The binder covers a patch of the phosphocarrier protein HPr formed by two helical stretches and their neighbouring loops. One side presents a histidine and an arginine, while the other is largely hydrophobic.

The target sequence is: MATRNLVINDPVGIHARPAAMFAQAVTASGQTVTIAKEGGNAVPAGSILSIMGLGIKQGDTVVINVEGDNAEAVADNLANILVNAE

The starting binder is an antibody Fv: VH: EVQLVESGGVVVQPGGSLRLSCAASGFTFINSLVSWVRQAPGKGLEWVSLIVVEAGTTYYADSVKGRFTISRDNSKNSLYLQMSSLRAEDTALYYCASTTDNEELLATGAMDVWGKGTTVTVSS VL: DIQMTQSPSSLSASVGDRVTITCQASQVIHSYLNWYQQKPGKAPKLLIYDASKLQTGVPSRFSGSGSGTDFTFTISSLQPEDIATYYCQQGDLYRSTFGPGTKVDIK

This is the structural model for those sequences.
């Protein structure tokens, strides 16, 4: 199990393209992954609708949790997707 | 089978209020994105508001923020647009439009289901 | 917000002609661009999503291409029932933006 906390710096938060890229990477990983707004309830990270429903804005901290055999590498990759999103 | 039916459009005076309704059928309403999109007479399409139905998370165009409120009633498969402080520039045909729960459509924000619209006229 | 432009604003063509409409975004939107047809007095209808993917039930004479900021919509052989206004649309920022539309008529 691996956890990553990161602050979202994109002026519009997590919008549809980053959400779609993230969800696709979660599905491709074959791992159990959740995402949450800090202090909020975790949602399934493979669902674009669930990610959009979080309403993540600039300055929010998100929490990524990955369970599985390759959790640390998957968590690093997923965190990079959100950091590098445009 | 899949339908969105808008209602509630009337003639109102500037500064007035009005609630539009949109009834959904033939799809899983809770698992959708639903928007209001308007079209002023002789003009193009303008997005107004969006709701992520299950979570209730809402988004608004700057032109309506603070004046319009999108909401839903999941037990009735219905979407609402509460409009207040209406202005002449709000005169338009208001469409209800949804994005089916499909990863490719959701990623692009494509609206694959549209109602026929309901007309709001703001006139003194 | 992302501004969308379309060219031309209107066109007139003969049945059987190849028709091309372009759409430009003010920022990179990758392939997240959709095309709609709106016939007079009707609601918009989704034709193409994700720049080039044809929506179910849409005739194959309609196609789209492009990525980044520049997109093209093509009708390979214009038919009388294609008289409509065509809109491009991006939804990348939750705050969807439509192009101004291109009116297509038969001469």
């Amino acid at each position: 199990m691996a956890t990553r906390n990161l602050v979202i710096n994109d002026p519009v938060g997590i919008h549809a393209r980053p959400a779609a890229m993230f969800a696709q990477a979660v599905t491709a990983s074959g791992q159990t992954v959740t995402i949450a707004k800090e202090g909020g309830n975790a949602v399934p990270a493979g669902s674009i609708l669930s990610i959009m429903g979080l309403g993540i804005k600039q300055g929010d901290t998100v929490v990524i949790n990955v369970e599985g055999d390759n959790a640390e590498a998957v968590a690093d990759n997923l965190a990079n997707i959100l950091v590098n999103a445009e | 089978e899949v339908q969105l039916v808008e209602s509630g459009g009337v003639v109102v005076q500037p500064g007035g209020s009005l609630r539009l309704s949109c009834a959904a059928s033939g799809f899983t309403f809770i698992n959708s994105l639903v928007s209001w999109v308007r079209q002023a007479p002789g003009k193009g399409l303008e997005w107004v508001s969006l709701i992520v139905v299950e979570a209730g998370t809402t988004y608004y165009a700057d032109s309506v923020k603070g004046r319009f409120t999108i909401s839903r009633d999941n037990s009735k498969n219905s979407l609402y647009l509460q409009m207040s402080s209406l202005r002449a520039e709000d005169t338009a045909l208001y469409y209800c439009a949804s994005t089916t729960d499909n990863e490719e459509l959701l990623a692009t924000g494509a609206m694959d289901v549209w109602g026929k619209g309901t007309t709001v006229t703001v006139s003194s | 917000d992302i501004q969308m432009t379309q060219s031309p604003s209107s066109l007139s063509a003969s049945v059987g002609d190849r028709v091309t409409i372009t759409c430009q975004a003010s920022q990179v939107i990758h392939s997240y661009l959709n095309w709609y047809q709106q016939k007079p007095g009707k609601a918009p209808k989704l034709l193409i999503y994700d720049a080039s993917k044809l929506q179910t039930g849409v005739p194959s004479r309609f196609s789209g291409s492009g990525s980044g900021t520049d997109f093209t919509f093509t009708i390979s052989s214009l038919q009388p029932e294609d008289i409509a206004t065509y809109y491009c649309q991006q939804g990348d920022l939750y705050r969807s933006t439509f192009g101004p539309g291109t009116k297509v008529d038969i001469k």

All structures and binding effects here are computed estimates, which only experiments could confirm. Numbering runs sequentially along each chain, with binder residues marked VH or VL.

At the start, VH L33, V52, A55, T57, Y59, D101 and L106 cover target I48, L49, M52 and G53. VL H30 and Y32 meet target R17, and VL D92 and L93 meet target H15. Each variant is built from and compared with the template, the best design so far.

Is VL H30D predicted to strengthen or weaken binding to the target?

Result: Neither; predicted binding stays about the same. In CDR-L1, histidine hydrogen-bonds to target R17, whereas aspartate forms a salt bridge, and both lie against the arginine. One polar interaction seems to substitute for another, and the template keeps histidine.

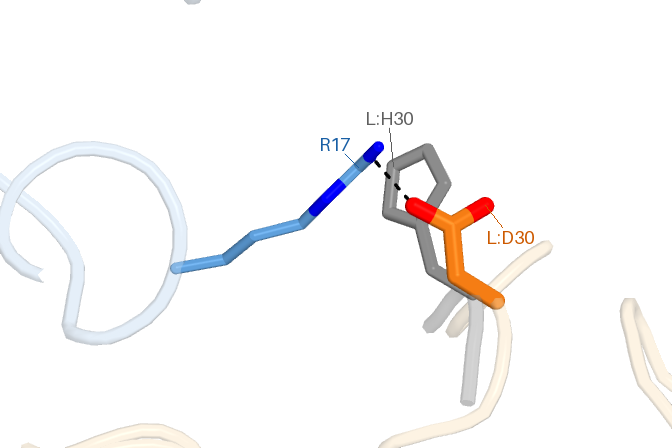
VL H30D is shown beside target R17, with the old side chain gray, the new one orange and the target residue blue. These views use one predicted model apiece and draw its polar contacts as dashes; some don't hold up in repeat predictions, and the text doesn't count them.

What is your verdict on VL Y32S: a help, a hindrance, or neither?

Result: A predicted help, and this becomes the template. The CDR-L1 tyrosine rests against target R17, while serine hydrogen-bonds to it. The arginine also gains a hydrogen bond from VL S31 and a salt bridge with VL D50, although VH Y59 loses its bond to the target M52 backbone. Removing the ring probably lets polar groups gather around the charge.

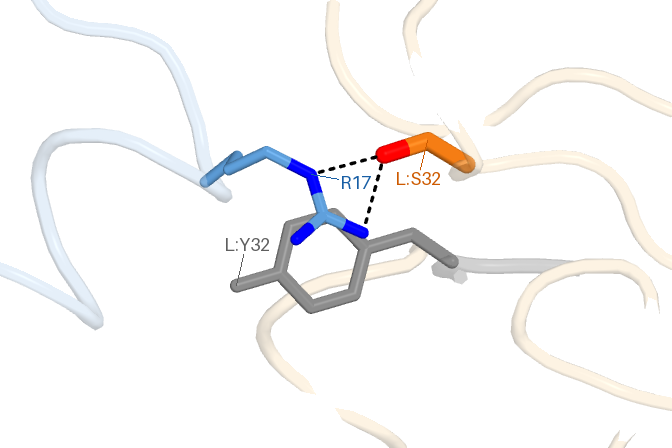
VL Y32S is shown with target R17.

What does VH N31D do to affinity for the target?

Result: Nothing meaningful; predicted affinity holds steady, and the template stays. Both residues at this CDR-H1 position only graze target L49, which offers a negative charge no partner.

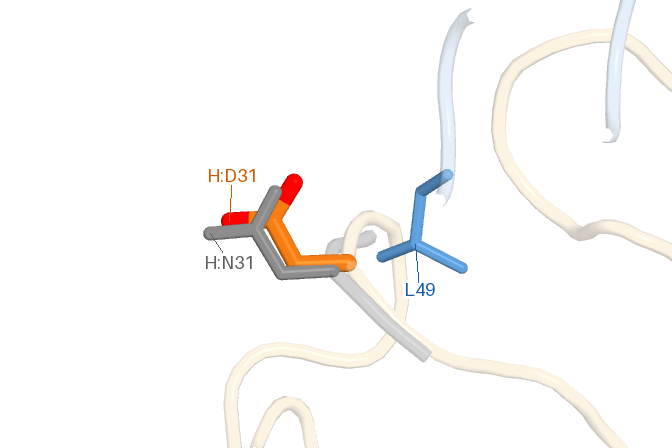
VH N31D is shown with target L49.

Is the VH V52T variant likely to gain or lose affinity?

Result: It is predicted to lose a great deal and is discarded. This CDR-H2 valine sits against target M52 and G53, but threonine holds no steady contact. VH A55 and T57 also let go of target G53, and new contacts elsewhere, including VH V53 with target M52, do not compensate. Since threonine has nearly valine's shape, its hydroxyl probably suits this nonpolar spot poorly.

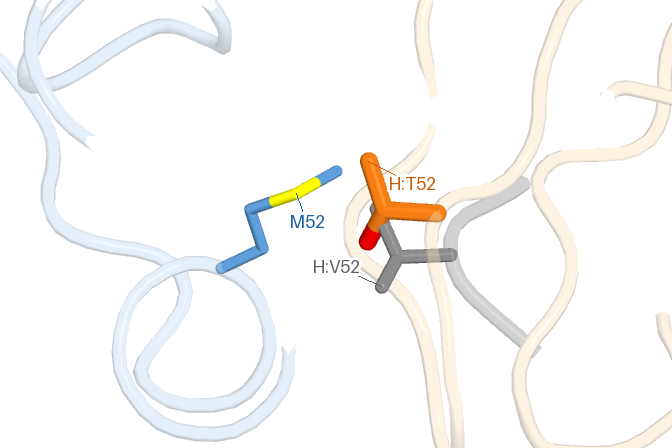
VH V52T is shown with target M52, the old binder overlaid on the new pose.

Does VH A55S with VL S32V/L93Y retain less affinity than the template?

Result: Yes, it is predicted to retain less, so the template stands. VH position 55 still touches target G53, and VL position 93, in CDR-L3, still touches target V12 and H15. Valine at VL 32 replaces the hydrogen bond to target R17 with simple packing. That is a plausible cost, though the mutations are not tested separately.

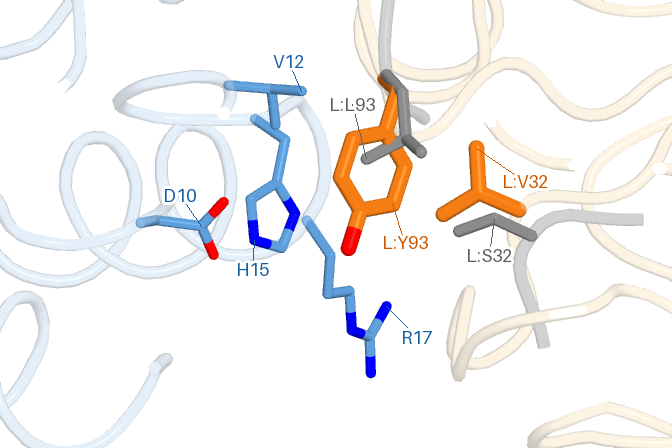
VL S32V/L93Y is shown with target D10, V12, H15 and R17.

Is VH V52M predicted to strengthen or weaken binding?

Result: It is predicted to weaken it, and valine stays. The new methionine reaches target M52 but gives up target G53. Hydrophobicity alone seems insufficient here, and a long, unbranched chain may fit less snugly.

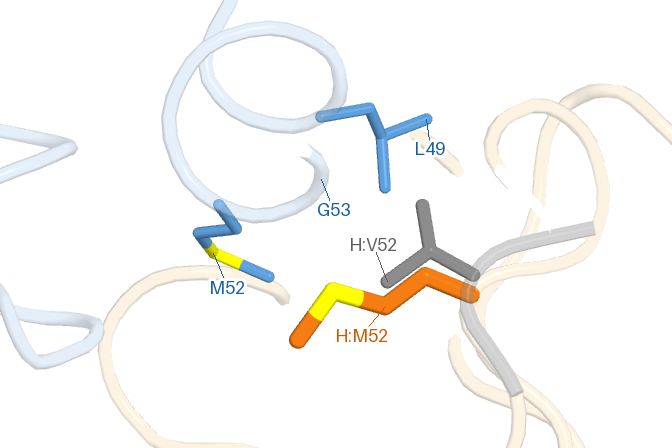
VH V52M is shown with target L49, M52 and G53.

Would you call VL G91T a help, a hindrance, or neither?

Result: A hindrance to predicted binding, so glycine stays. Either residue at this CDR-L3 position merely brushes target A16. With threonine, however, neighbouring VL D92 trades its side-chain hydrogen bond and packing with target H15 for a backbone bond, and VH L106 leaves target I48. Glycine may permit a loop shape that threonine disturbs.

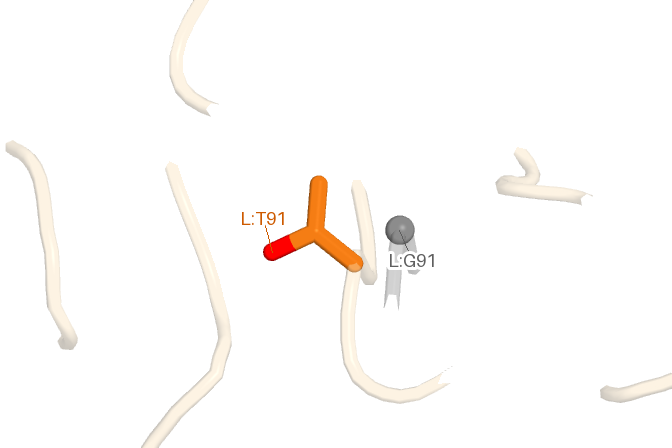
VL G91T is shown with no target residue near enough to draw.

What does VH T108V do to the binder's affinity?

Result: It raises predicted affinity and joins the template. The CDR-H3 threonine hardly reaches target R17, and valine, with a methyl in place of the hydroxyl, makes no lasting target contact. The contacts do not explain this gain.

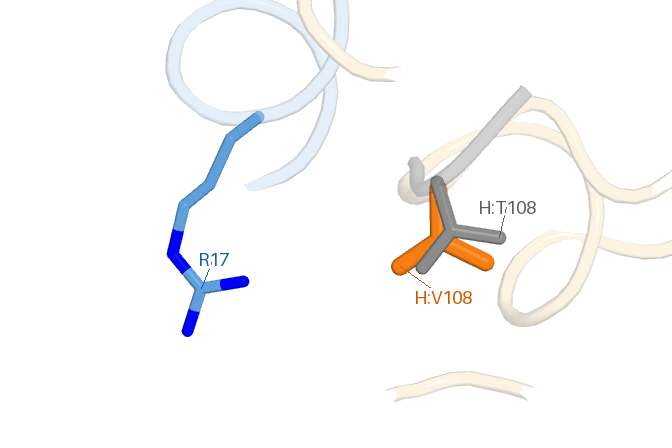
VH T108V is shown with target R17.

Would you expect VH L106K to gain or lose affinity?

Result: A large loss is predicted, and leucine stays. This CDR-H3 leucine lies across target I48 and L49. Lysine keeps only I48, although VH V52 picks up target L49. Placing a charge against these hydrophobic side chains is probably costly.

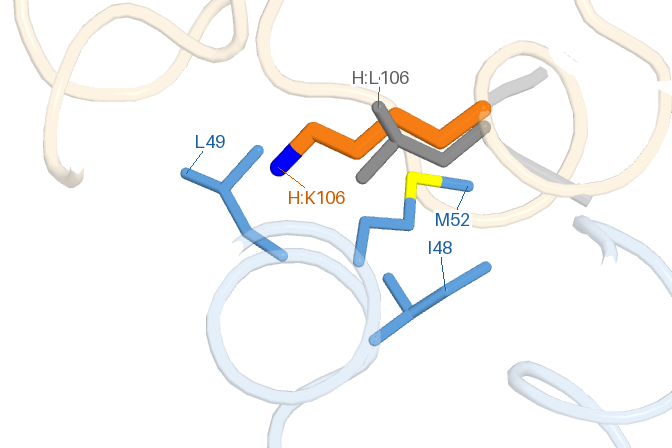
VH L106K is shown with target I48, L49 and M52.

Does VH N31G/Y59A with VL S32V retain less affinity than the template?

Result: Yes, far less by prediction, and it is set aside. VH position 31 remains marginal to target L49, while VH Y59A removes a light CDR-H2 touch on target M52 and G55. VL S32V loses the hydrogen bond to target R17. Elsewhere, VH V52 leaves target G53 and VH L106 leaves target I48. Both sides of the interface suffer, and no single mutation can take the blame.

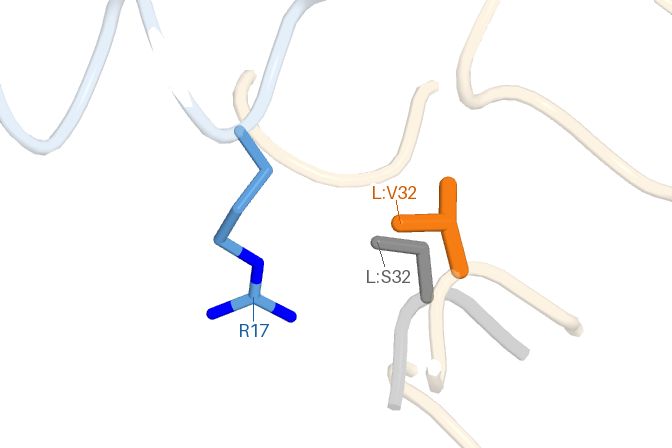
VL S32V is shown with target R17.

Is VL D92V predicted to strengthen or weaken binding?

Result: It is predicted to weaken it greatly, so the template is unchanged. This CDR-L3 aspartate hydrogen-bonds to target H15 and to the backbone of target A16 and R17. Valine leans on target V12 and H15 without those bonds, and VH E103 loses target I48. The start of a helix typically exposes backbone NH groups, which may explain a preference for a polar partner.

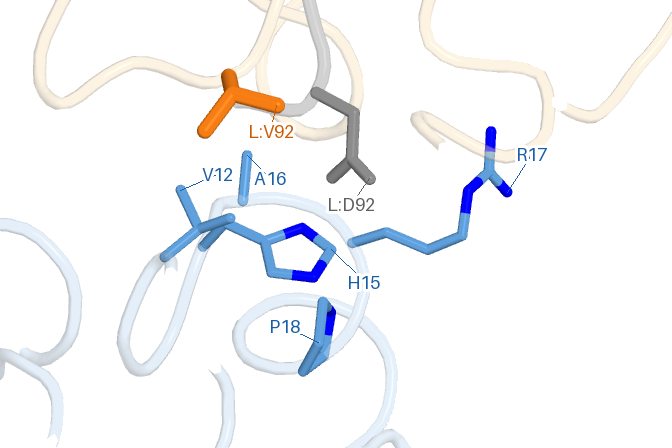
VL D92V is shown with target V12, H15, A16, R17 and P18.

How do you judge VH L106D: a help, a hindrance, or neither?

Result: A predicted hindrance, and it is not kept. Aspartate retains target L49 but loses target I48, as does VH E103, and VL S31 and S32 stop hydrogen-bonding to target R17. With either charge faring worse than leucine, this position appears to favor a hydrophobic side chain.

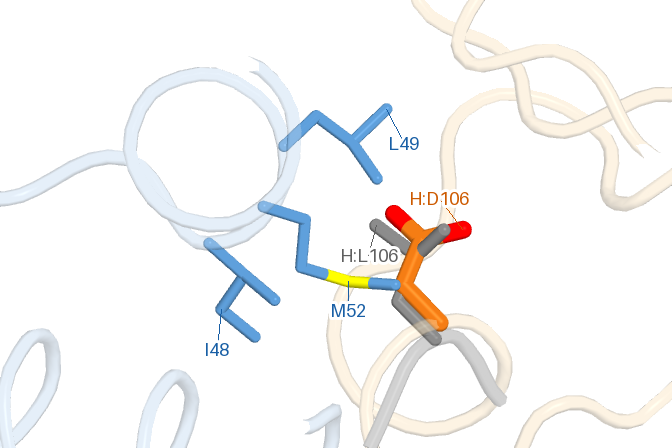
VH L106D is shown with target I48, L49 and M52.

What does VL D92N do to affinity?

Result: Nothing meaningful; computed affinity holds, and aspartate stays. In place of aspartate's bonds to target H15, A16 and R17, asparagine makes a backbone hydrogen bond to H15. VL S31, S32 and D50 also lose their polar links to target R17. The contacts do not explain why so little changes, but the contrast with valine suggests that polarity and shape matter more than charge here.

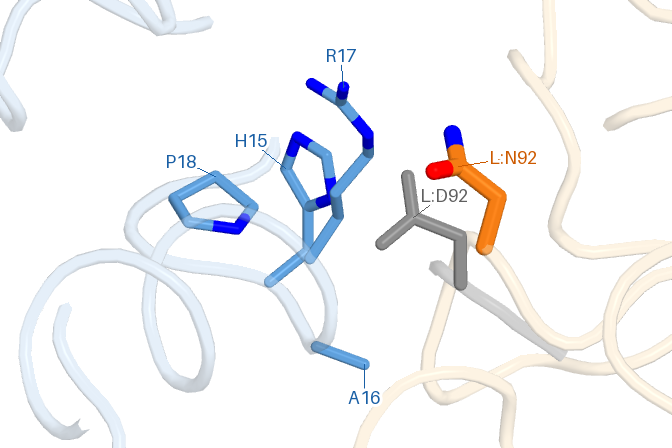
VL D92N is shown with target H15, A16, R17 and P18.

Is VH A107V likely to gain or lose affinity?

Result: It is expected to lose affinity, so alanine remains. The CDR-H3 alanine skims target A16, R17 and A20, while valine presses on the latter two. VH E103 shifts from target I48 to a hydrogen bond with target Q24, and VL D92 loses its packing with target H15 and its bond to the target R17 backbone. The added bulk may unsettle more useful contacts.

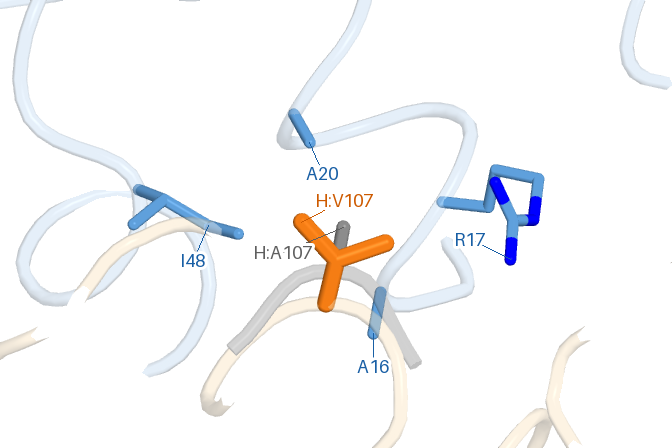
VH A107V is shown with target A16, R17, A20 and I48.

Does VH N31M/A107W with VL D92F retain less affinity than the template?

Result: Yes, its modelled affinity is far lower, and nothing carries forward. Methionine now reaches target L49, and tryptophan spreads over target R17, A20, M21 and Q24, the last also engaged by VH E103. Phenylalanine touches target H15 without aspartate's hydrogen bonds, VL S32 loses its bond to target R17, and VL L93 leaves target H15. Extra packing apparently fails to offset these losses, though each mutation's share is unknown.

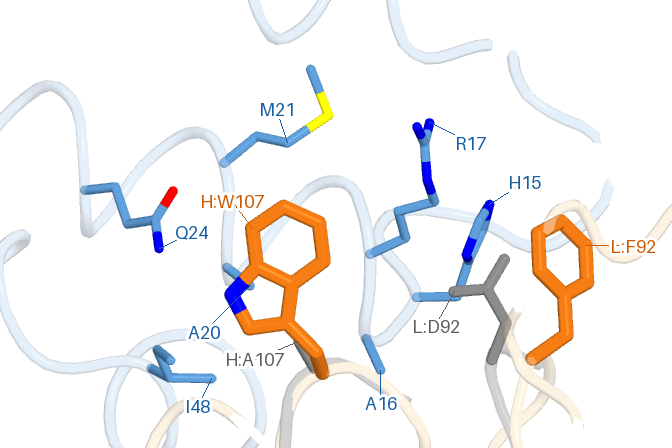
VH A107W and VL D92F are shown with target residues including H15, R17, A20, M21 and Q24.

Is VH V52I/G109L with VL S96T predicted to strengthen or weaken binding?

Result: It is predicted to strengthen it, and all three mutations enter the template. Isoleucine preserves valine's contacts with target M52 and G53. In CDR-H3, leucine reaches target A16, where glycine has no steady contact, while VL position 96 in CDR-L3 stays off the target. VH D101 gains target L49, VH L33 loses target L49 and M52, and VL D92 now bonds to target H15 through its backbone. The new leucine contact may contribute, but no variant isolates it.

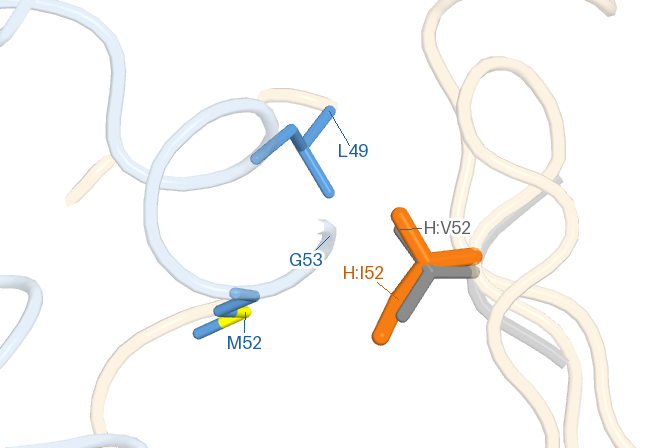
VH V52I is shown with target L49, M52 and G53.

What is your verdict on VH D101G/L109A with VL Y94R: a help, a hindrance, or neither?

Result: A severe hindrance to predicted binding, and the template stands. The shortened CDR-H3 residues lose target L49 and A16, respectively. In CDR-L3, tyrosine spans target H15, A16 and M52, whereas arginine lies against target V12 and hydrogen-bonds to the backbone of target V12 and I56. VL D92 and L93 rearrange their contacts too. Lost central packing is a likely cause, although the three effects cannot be separated.

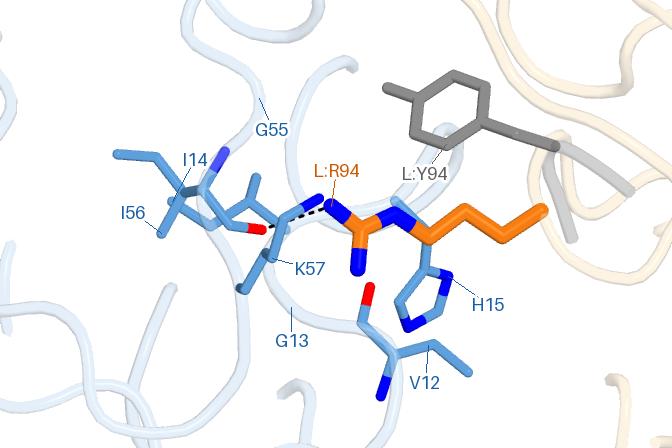
VL Y94R is shown with target residues including V12, H15 and I56.

The best design overall carries VH V52I/T108V/G109L and VL Y32S/S96T. It is predicted to bind far better than the starting Fv, and its interface is modelled with confidence.

Its sequence is: VH: EVQLVESGGVVVQPGGSLRLSCAASGFTFINSLVSWVRQAPGKGLEWVSLIIVEAGTTYYADSVKGRFTISRDNSKNSLYLQMSSLRAEDTALYYCASTTDNEELLAVLAMDVWGKGTTVTVSS VL: DIQMTQSPSSLSASVGDRVTITCQASQVIHSSLNWYQQKPGKAPKLLIYDASKLQTGVPSRFSGSGSGTDFTFTISSLQPEDIATYYCQQGDLYRTTFGPGTKVDIK

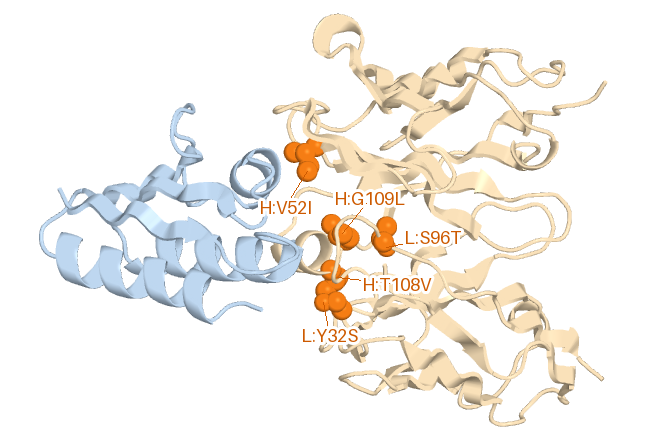
The whole final complex is shown with the target pale blue, the binder pale orange and the side chains that differ from the start as orange spheres.

The predictions favor a binder that matches each side of this patch. On the hydrophobic side, they favor leucine at VH 106 against target I48 and L49, and a branched nonpolar residue, valine or isoleucine, at VH 52 against target M52 and G53. VH A55 and T57 also hold target G53. In the middle, the best design covers target A16 with VH L109 and VL Y94, though the evidence for both comes from combined mutations. Valine is preferred to threonine at VH 108 without an evident contact.

On the polar side, the predictions favor a small hydrogen-bonding residue at VL 32, where serine joins VL S31 and D50 around target R17, and aspartate or asparagine at VL 92 beside target H15. They argue against a charge at VH 106, threonine or methionine at VH 52, a hydrophobic residue at VL 92, and added bulk at VL 91 or VH 107.